# Side-chain variants of an antibody Fv against an HTH cro/C1-type protein

A glycine, its backbone unshielded by any side chain, marks a loop between helices in the target, an HTH cro/C1-type domain-containing protein. The binder, an antibody Fv, covers this loop and the adjoining helices. All structures and outcomes here are computed, and none has been confirmed by experiment.

Target sequence: MKNKVRELRQAANMTQQQLAELVYVSSRTIISLEKGQYNPSLLLAYRIACVFGTTVENLYCLAENKALEDQQYEDLQ

Starting Fv: VH: QVQLQQSGPRLVRPSQTLSLTCAISGDSITNRDVFWSWIRQSPSRGLEWLGRTRLLKYAVNYYAVSVKSRITVNPDTSRNQFTLQLNSVTPEDTALYYCAREDILPSGSLKTGYWGQGTLVTVSS VL: QSALTQPASVSGSPGQSITISCTGTSSNIGNHDSVSWYQQHPDKAPKVLLYDVSKRASGVSSRFSGSKSGNTASLTISGLQAEDQADYHCSSEPNVDTTVFGGGTKLTVL

Folding the sequences together gives this model.
Amino acid sequence: MKNKVRELRQAANMTQQQLAELVYVSSRTIISLEKGQYNPSLLLAYRIACVFGTTVENLYCLAENKALEDQQYEDLQ
Amino acid sequence: QVQLQQSGPRLVRPSQTLSLTCAISGDSITNRDVFWSWIRQSPSRGLEWLGRTRLLKYAVNYYAVSVKSRITVNPDTSRNQFTLQLNSVTPEDTALYYCAREDILPSGSLKTGYWGQGTLVTVSS
Amino acid sequence: QSALTQPASVSGSPGQSITISCTGTSSNIGNHDSVSWYQQHPDKAPKVLLYDVSKRASGVSSRFSGSKSGNTASLTISGLQAEDQADYHCSSEPNVDTTVFGGGTKLTVL
């Protein structure tokens, strides 16, 4: 799932370890979700959004991700 | 009532560092619901956002691409203030500098409702 | 060179309505609802009028309204008054790491 975690973390000059500490996970978890290999729990996504001062909707590009998924479902009809 | 009081030199020579301070009253630099920012204004470029900081266990800083290599914004909890440092200034950095508080809204955008009084900084030989 | 384009000046007579435009791209206005408008009188700091396209800040008259269509946001001032003579700035925040401003519009009340 497309997300802005790496972008916003790097813009803030924050290491993966620093972000992990702020949201109570391992740096490996941060690495995995930045690569799109791990979808966080809703609460973890919210904690990360709060660190950056944004919303889960913006952080995880939910409107864009939903639109792409909706197109896939429409193509199956 | 939130108030932002600016201080710092008004004349800076080219190649030196511009340093300004914004003292906060009626709120804390550690307020988790806001960012603290610097914005400047010149006749040629209008308003220009420079950067913002938010202080958690670590500072979360964002800087405008145009100044990113030269800017630092530092929060100071002991004095309840934040500073702007802009290195290697040129006459193009001559502007009226404002500090501001930006409220983090439920929509995810920022509302800039509190501004300092402004400091005109001239960069000249 | 402003990221957002505003007219340099607009004028109107007392009691009229005027509209100030703020045009960007899909990436800074069209796909986002983070447009703000500021009023600035001479020698004063900007004062936020509207945020999130159309929401009025506390204490701002309902004569000020905002809208967005495509890549253009608009500030409308109805019932124009002499004290509305000021500079008006738009801004957008396409991401939390960036704020961009328009070049400003000087409103003259004739």

Numbering is sequential along each chain, and binder residues are labelled heavy or light. Initially, heavy Phe35 and Ile104 rest against the glycine, target Gly53. Heavy CDR-H2 reaches from target Cys50 and Val51 to Glu21, while light CDR-L3 meets the helix bearing target Glu7 and Leu8.

## Heavy Arg54Lys

Heavy Arg54Lys, in CDR-H2, is expected to help, and the mutant becomes the current lead. Arginine hydrogen-bonds to the backbone of target Cys50 and Val51. Lysine keeps only the Cys50 bond, and heavy Tyr62 loses its bond to the target Leu8 backbone. Either cation plausibly suits the carbonyls at this helix end, but the contacts do not explain why lysine is preferred.

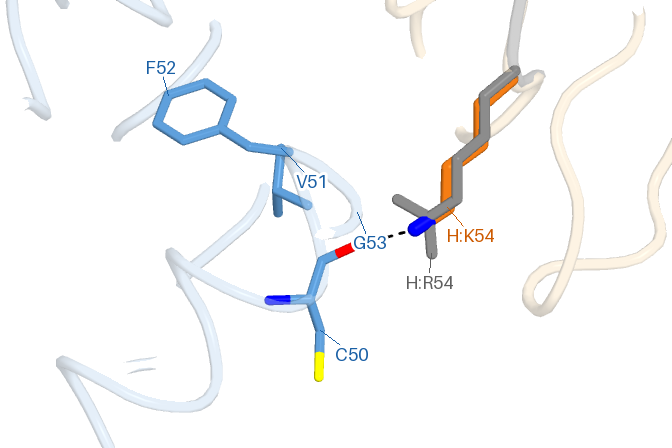
Heavy Arg54Lys beside target Cys50 to Gly53, with the old side chain gray, the new one orange and the target residues blue. Here and below, any dashes link polar atoms that lie close in one sampled model; only those that persist from model to model count as bonds in the text.

## Heavy Lys54Ile/light Val96Phe

Heavy Lys54Ile/light Val96Phe is a far poorer predicted binder and is dropped. In the current lead, the lysine bonds to target Cys50 and the CDR-L3 valine lies against target Leu8, whereas the mutant cannot be placed reliably. Isoleucine offers no side-chain hydrogen bond and phenylalanine may be too bulky, so either could be responsible.

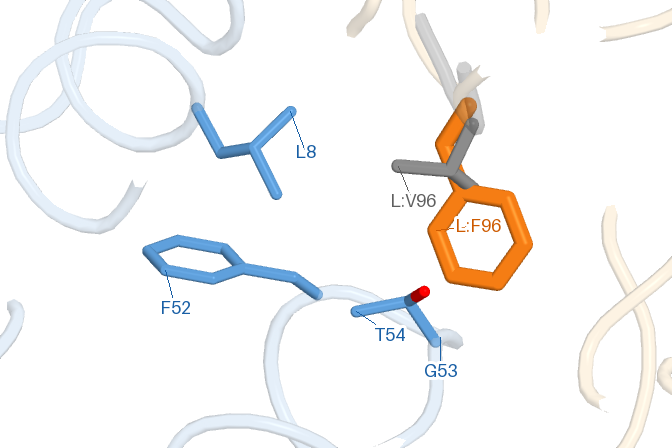
Light Val96Phe, laid onto the earlier design's pose, near target Leu8, Phe52 and Thr54.

## Heavy Ile104Tyr/Gly108Asn

The CDR-H3 pair heavy Ile104Tyr/Gly108Asn is predicted to destabilize the complex and is not kept. Tyrosine preserves the contact with target Gly53 and adds packing and a backbone hydrogen bond at target Thr54. Asparagine settles against target Thr55, which glycine only grazed. The added contacts may come at a cost in loop conformation, though neither mutation can be singled out.

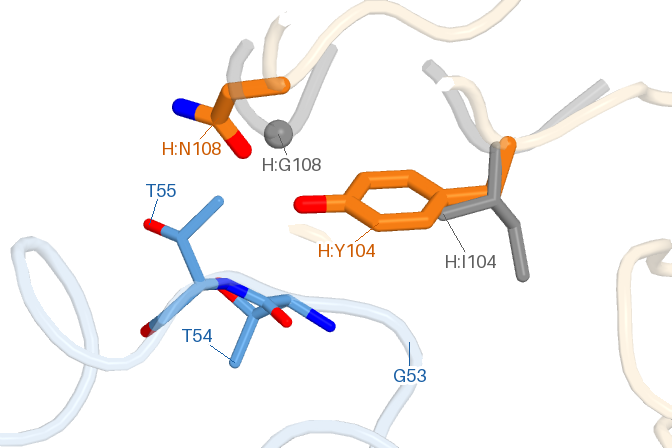
Heavy Ile104Tyr/Gly108Asn with target Gly53, Thr54 and Thr55.

## Light Asn95Glu

With light Asn95Glu in CDR-L3, the Fv is expected to be a stronger binder, and the mutation is carried forward. Asparagine hydrogen-bonds to target Glu7 and Asn58. Glutamate gives up the first bond, keeps the second, leans on target Leu8 and forms a salt bridge with target Lys4. Its longer reach and complementary charge probably account for the gain.

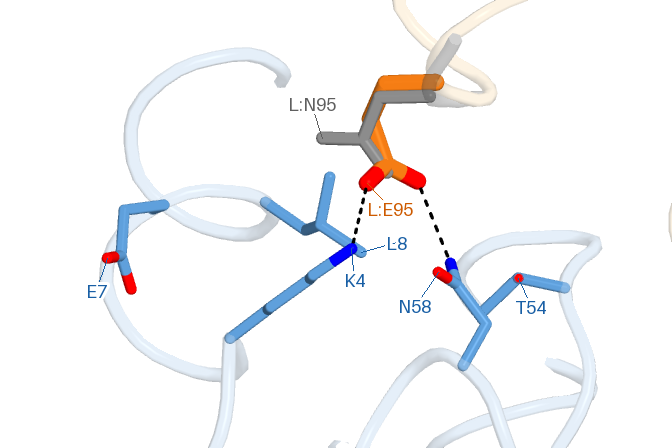
Light Asn95Glu among target Lys4, Glu7, Leu8 and Asn58.

## Heavy Gly108Pro

Heavy Gly108Pro is expected to hurt, so glycine stays. Glycine skims target Gly53 and Thr55, and proline retains only the faint Thr55 contact. With so little packing at stake, the likelier cause is that proline restricts a CDR-H3 backbone that benefits from glycine's freedom.

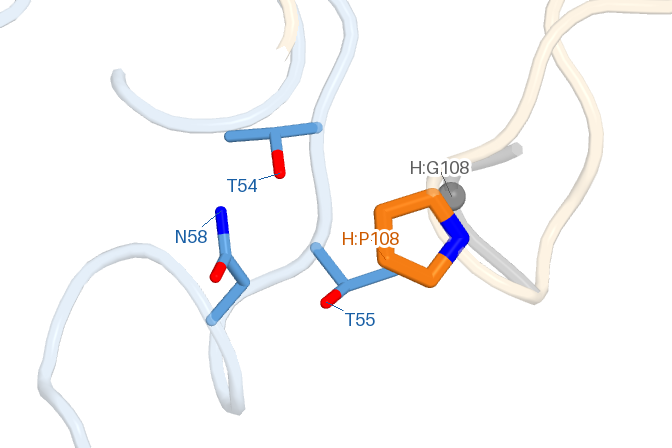
Heavy Gly108Pro near target Thr54, Thr55 and Asn58.

## Heavy Lys54Gln

Heavy Lys54Gln is predicted to destabilize the complex severely and is rejected. Lysine bonds to the target Cys50 backbone, but with glutamine no dependable binding mode emerges. Because glutamine can also donate hydrogen bonds, the result suggests that positive charge or reach matters at this helix end.

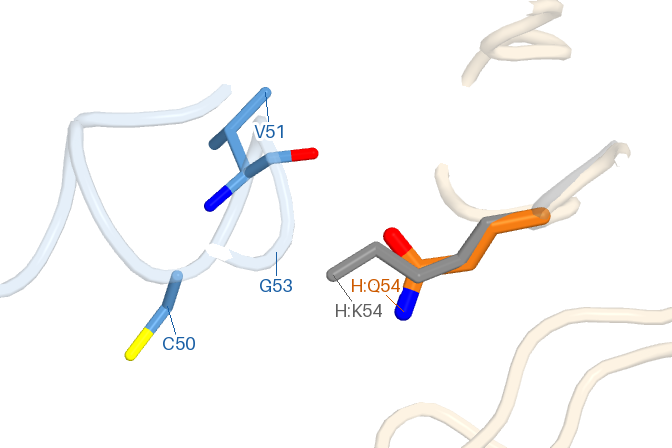
Heavy Lys54Gln with target Cys50, Val51 and Gly53.

## Heavy Val60Ile/light Glu95Ser

The mutant heavy Val60Ile/light Glu95Ser is expected to be a weaker binder, and the current lead stands. In CDR-H2, isoleucine firms up valine's marginal contacts with target Met14 and Val51. Serine loses the salt bridge to target Lys4, the bond to target Asn58 and most of the contact with target Leu8. These losses seem to outweigh the new packing, which also includes light Val96 against target Thr54 and light Asp97 against target Leu8, although the pair alone cannot assign the cause.

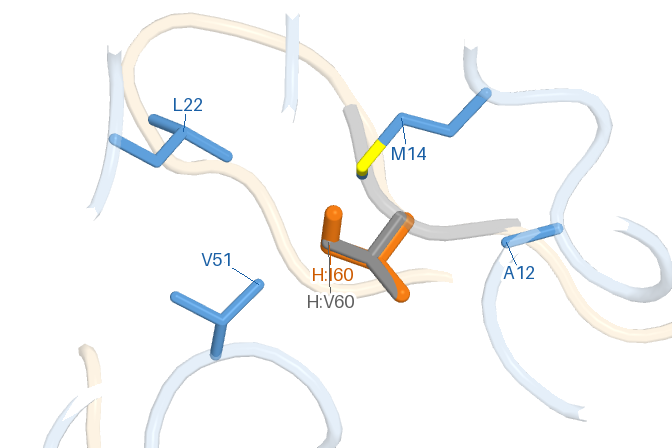
Heavy Val60Ile among target Ala12, Met14, Leu22 and Val51.

## Heavy Phe35Ser/light Val96Met

Heavy Phe35Ser/light Val96Met is expected to hurt greatly and is discarded. Serine removes the CDR-H1 ring that covers target Gly53, while methionine puts a long, flexible chain where valine meets target Leu8. The mutant has no trustworthy modelled arrangement, and lost packing, crowding or both could be the reason.

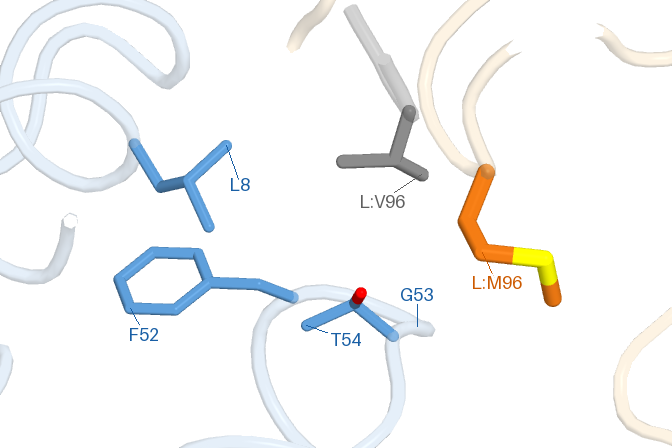
Light Val96Met near target Leu8, Phe52, Gly53 and Thr54.

## Heavy Tyr58Asn

Heavy Tyr58Asn gives a much poorer predicted binder, so tyrosine is retained. This CDR-H2 ring lies across target Gln18, Glu21 and Leu22 and hydrogen-bonds to Glu21, whereas asparagine merely brushes Gln18 and Leu22. Neighbouring heavy Lys57 also trades its salt bridge with target Glu21 for contact with target Leu22. The ring appears both to cover the helix and to support that charge pair.

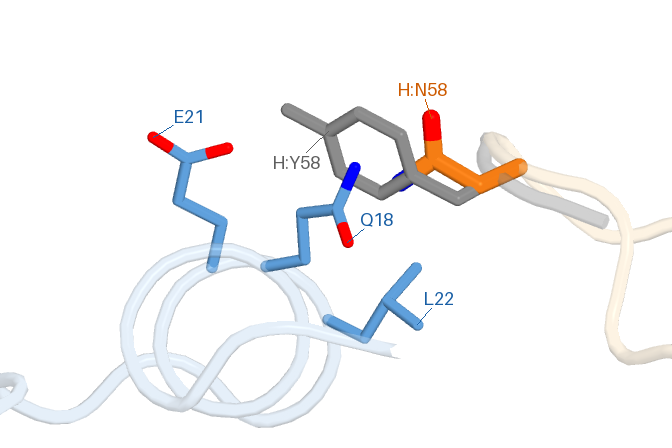
Heavy Tyr58Asn facing target Gln18, Glu21 and Leu22.

## Heavy Ala59Leu/Ser107Asp

Together, heavy Ala59Leu/Ser107Asp are predicted to destabilize the complex, and neither is kept. In CDR-H2, leucine grazes target Met14 as alanine does, and just reaches target Ala12. In CDR-H3, aspartate stays as marginal to target Thr55 as serine. These slight contacts leave the decline unexplained.

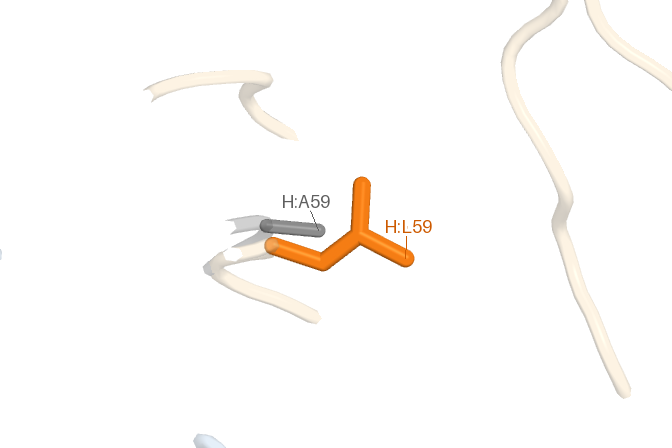
Heavy Ala59Leu, with no target residue near enough to be drawn.

## Heavy Leu110Arg/light Asp97Thr

Heavy Leu110Arg/light Asp97Thr is predicted to stabilize the complex and becomes the current lead. The CDR-H3 leucine has no persistent target contact, but arginine hydrogen-bonds to the target Gly53 backbone. In CDR-L3, aspartate rests on target Ala11, while threonine only skims it and Leu8. Light Glu95 now sits near the like-charged target Glu7. The benefit could come from the new bond or from removing an acid near an acidic patch.

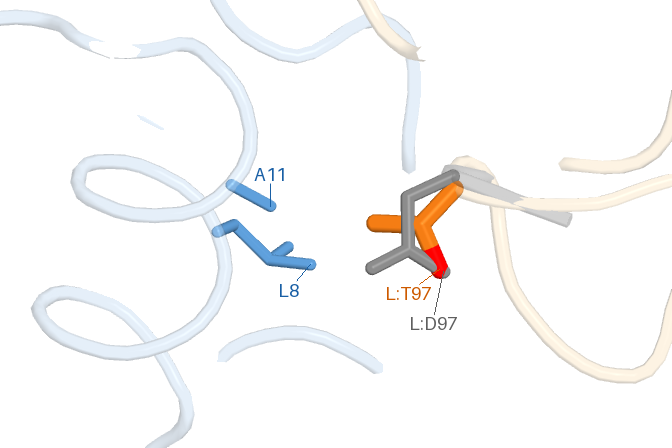
Light Asp97Thr beside target Leu8 and Ala11.

## Heavy Val60Ile

On its own, heavy Val60Ile leaves predicted binding about the same and is not adopted. Isoleucine again fits against target Met14 and Val51, which valine scarcely reaches. Its neutrality here points to light Glu95Ser as the liability in the earlier pair.

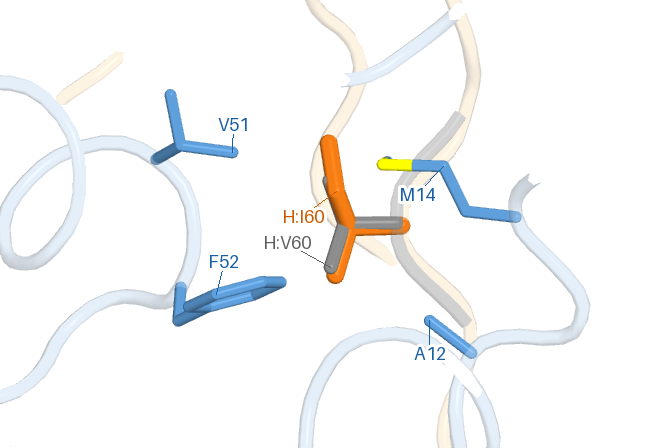
Heavy Val60Ile with target Ala12, Met14, Val51 and Phe52.

## Heavy Arg110Leu

The reversion heavy Arg110Leu is expected neither to help nor to hurt, and arginine remains. The bond to the target Gly53 backbone disappears without evident cost. Light Asp97Thr is therefore the probable source of the earlier gain, perhaps by easing charge repulsion.

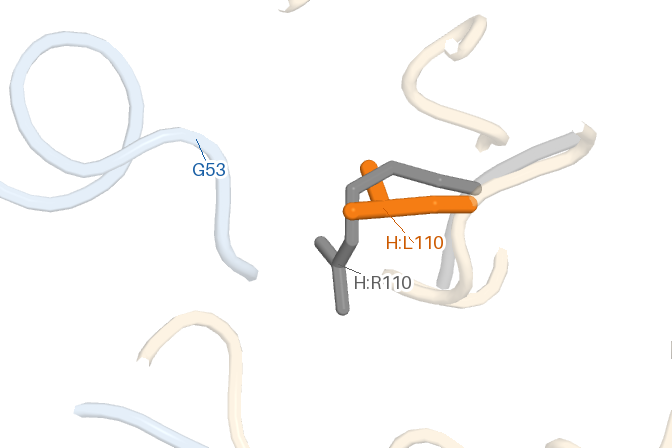
Heavy Arg110Leu near target Gly53.

## Heavy Lys54Trp/Gly108Asn

Heavy Lys54Trp/Gly108Asn is expected to be a far weaker binder and is set aside. A bulky neutral ring replaces the lysine bonded to target Cys50, asparagine replaces the glycine skirting the target loop, and no reliable complex is predicted. The result resembles heavy Lys54Gln, although both mutations may contribute.

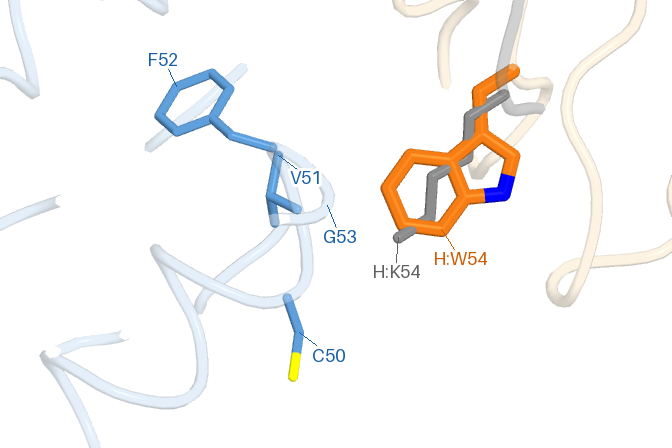
Heavy Lys54Trp beside target Cys50 to Gly53.

## Heavy Tyr58Phe

Heavy Tyr58Phe is a comparable predicted binder, leaving the current lead in place. Phenylalanine loses the hydrogen bond to target Glu21 but still covers Gln18, Glu21 and Leu22. Set beside heavy Tyr58Asn, this implies that the ring matters much more than its hydroxyl.

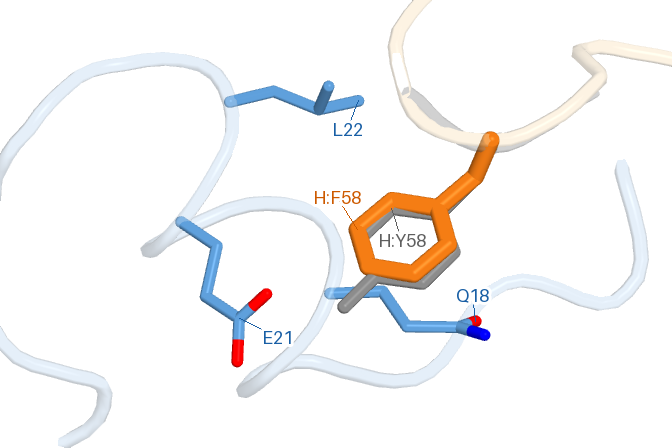
Heavy Tyr58Phe facing target Gln18, Glu21 and Leu22.

## Heavy Arg54Lys/Leu110Arg with light Asn95Glu/Asp97Thr

The best design overall carries these four mutations. It is a far better predicted binder than the starting Fv, and its interface is modelled with confidence.

Final Fv: VH: QVQLQQSGPRLVRPSQTLSLTCAISGDSITNRDVFWSWIRQSPSRGLEWLGRTKLLKYAVNYYAVSVKSRITVNPDTSRNQFTLQLNSVTPEDTALYYCAREDILPSGSRKTGYWGQGTLVTVSS VL: QSALTQPASVSGSPGQSITISCTGTSSNIGNHDSVSWYQQHPDKAPKVLLYDVSKRASGVSSRFSGSKSGNTASLTISGLQAEDQADYHCSSEPEVTTTVFGGGTKLTVL

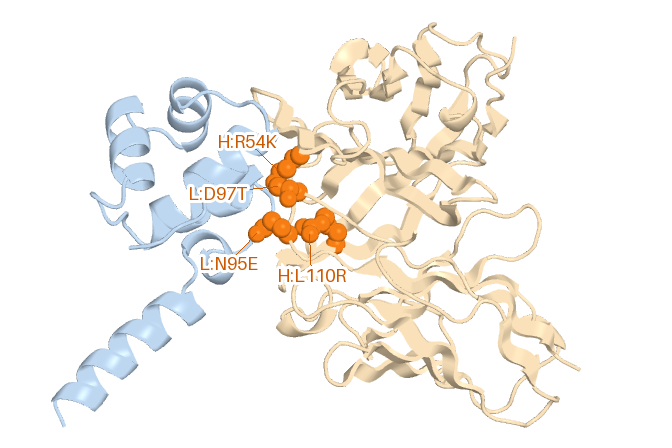
The whole final complex, with the target pale blue, the binder pale orange and the side chains that differ from the start as orange spheres.

The predictions favor a cation at heavy 54, preferably lysine, against the target Cys50 backbone, and an aromatic ring at heavy 58 over target Gln18, Glu21 and Leu22. In the light chain they favor glutamate at 95, paired with target Lys4, and neutral threonine over aspartate at 97. Heavy Leu56, Lys57 and framework Tyr62 also line the interface but are never varied.

Heavy Phe35 and Ile104 over target Gly53, and light Val96 against target Leu8, are safest retained, though that evidence comes only from double mutants. Extra contacts at heavy 60 and 110 bring little predicted benefit. The changes to avoid are a neutral residue at heavy 54, loss of the ring at heavy 58, loss of the acid at light 95 and proline in place of heavy Gly108.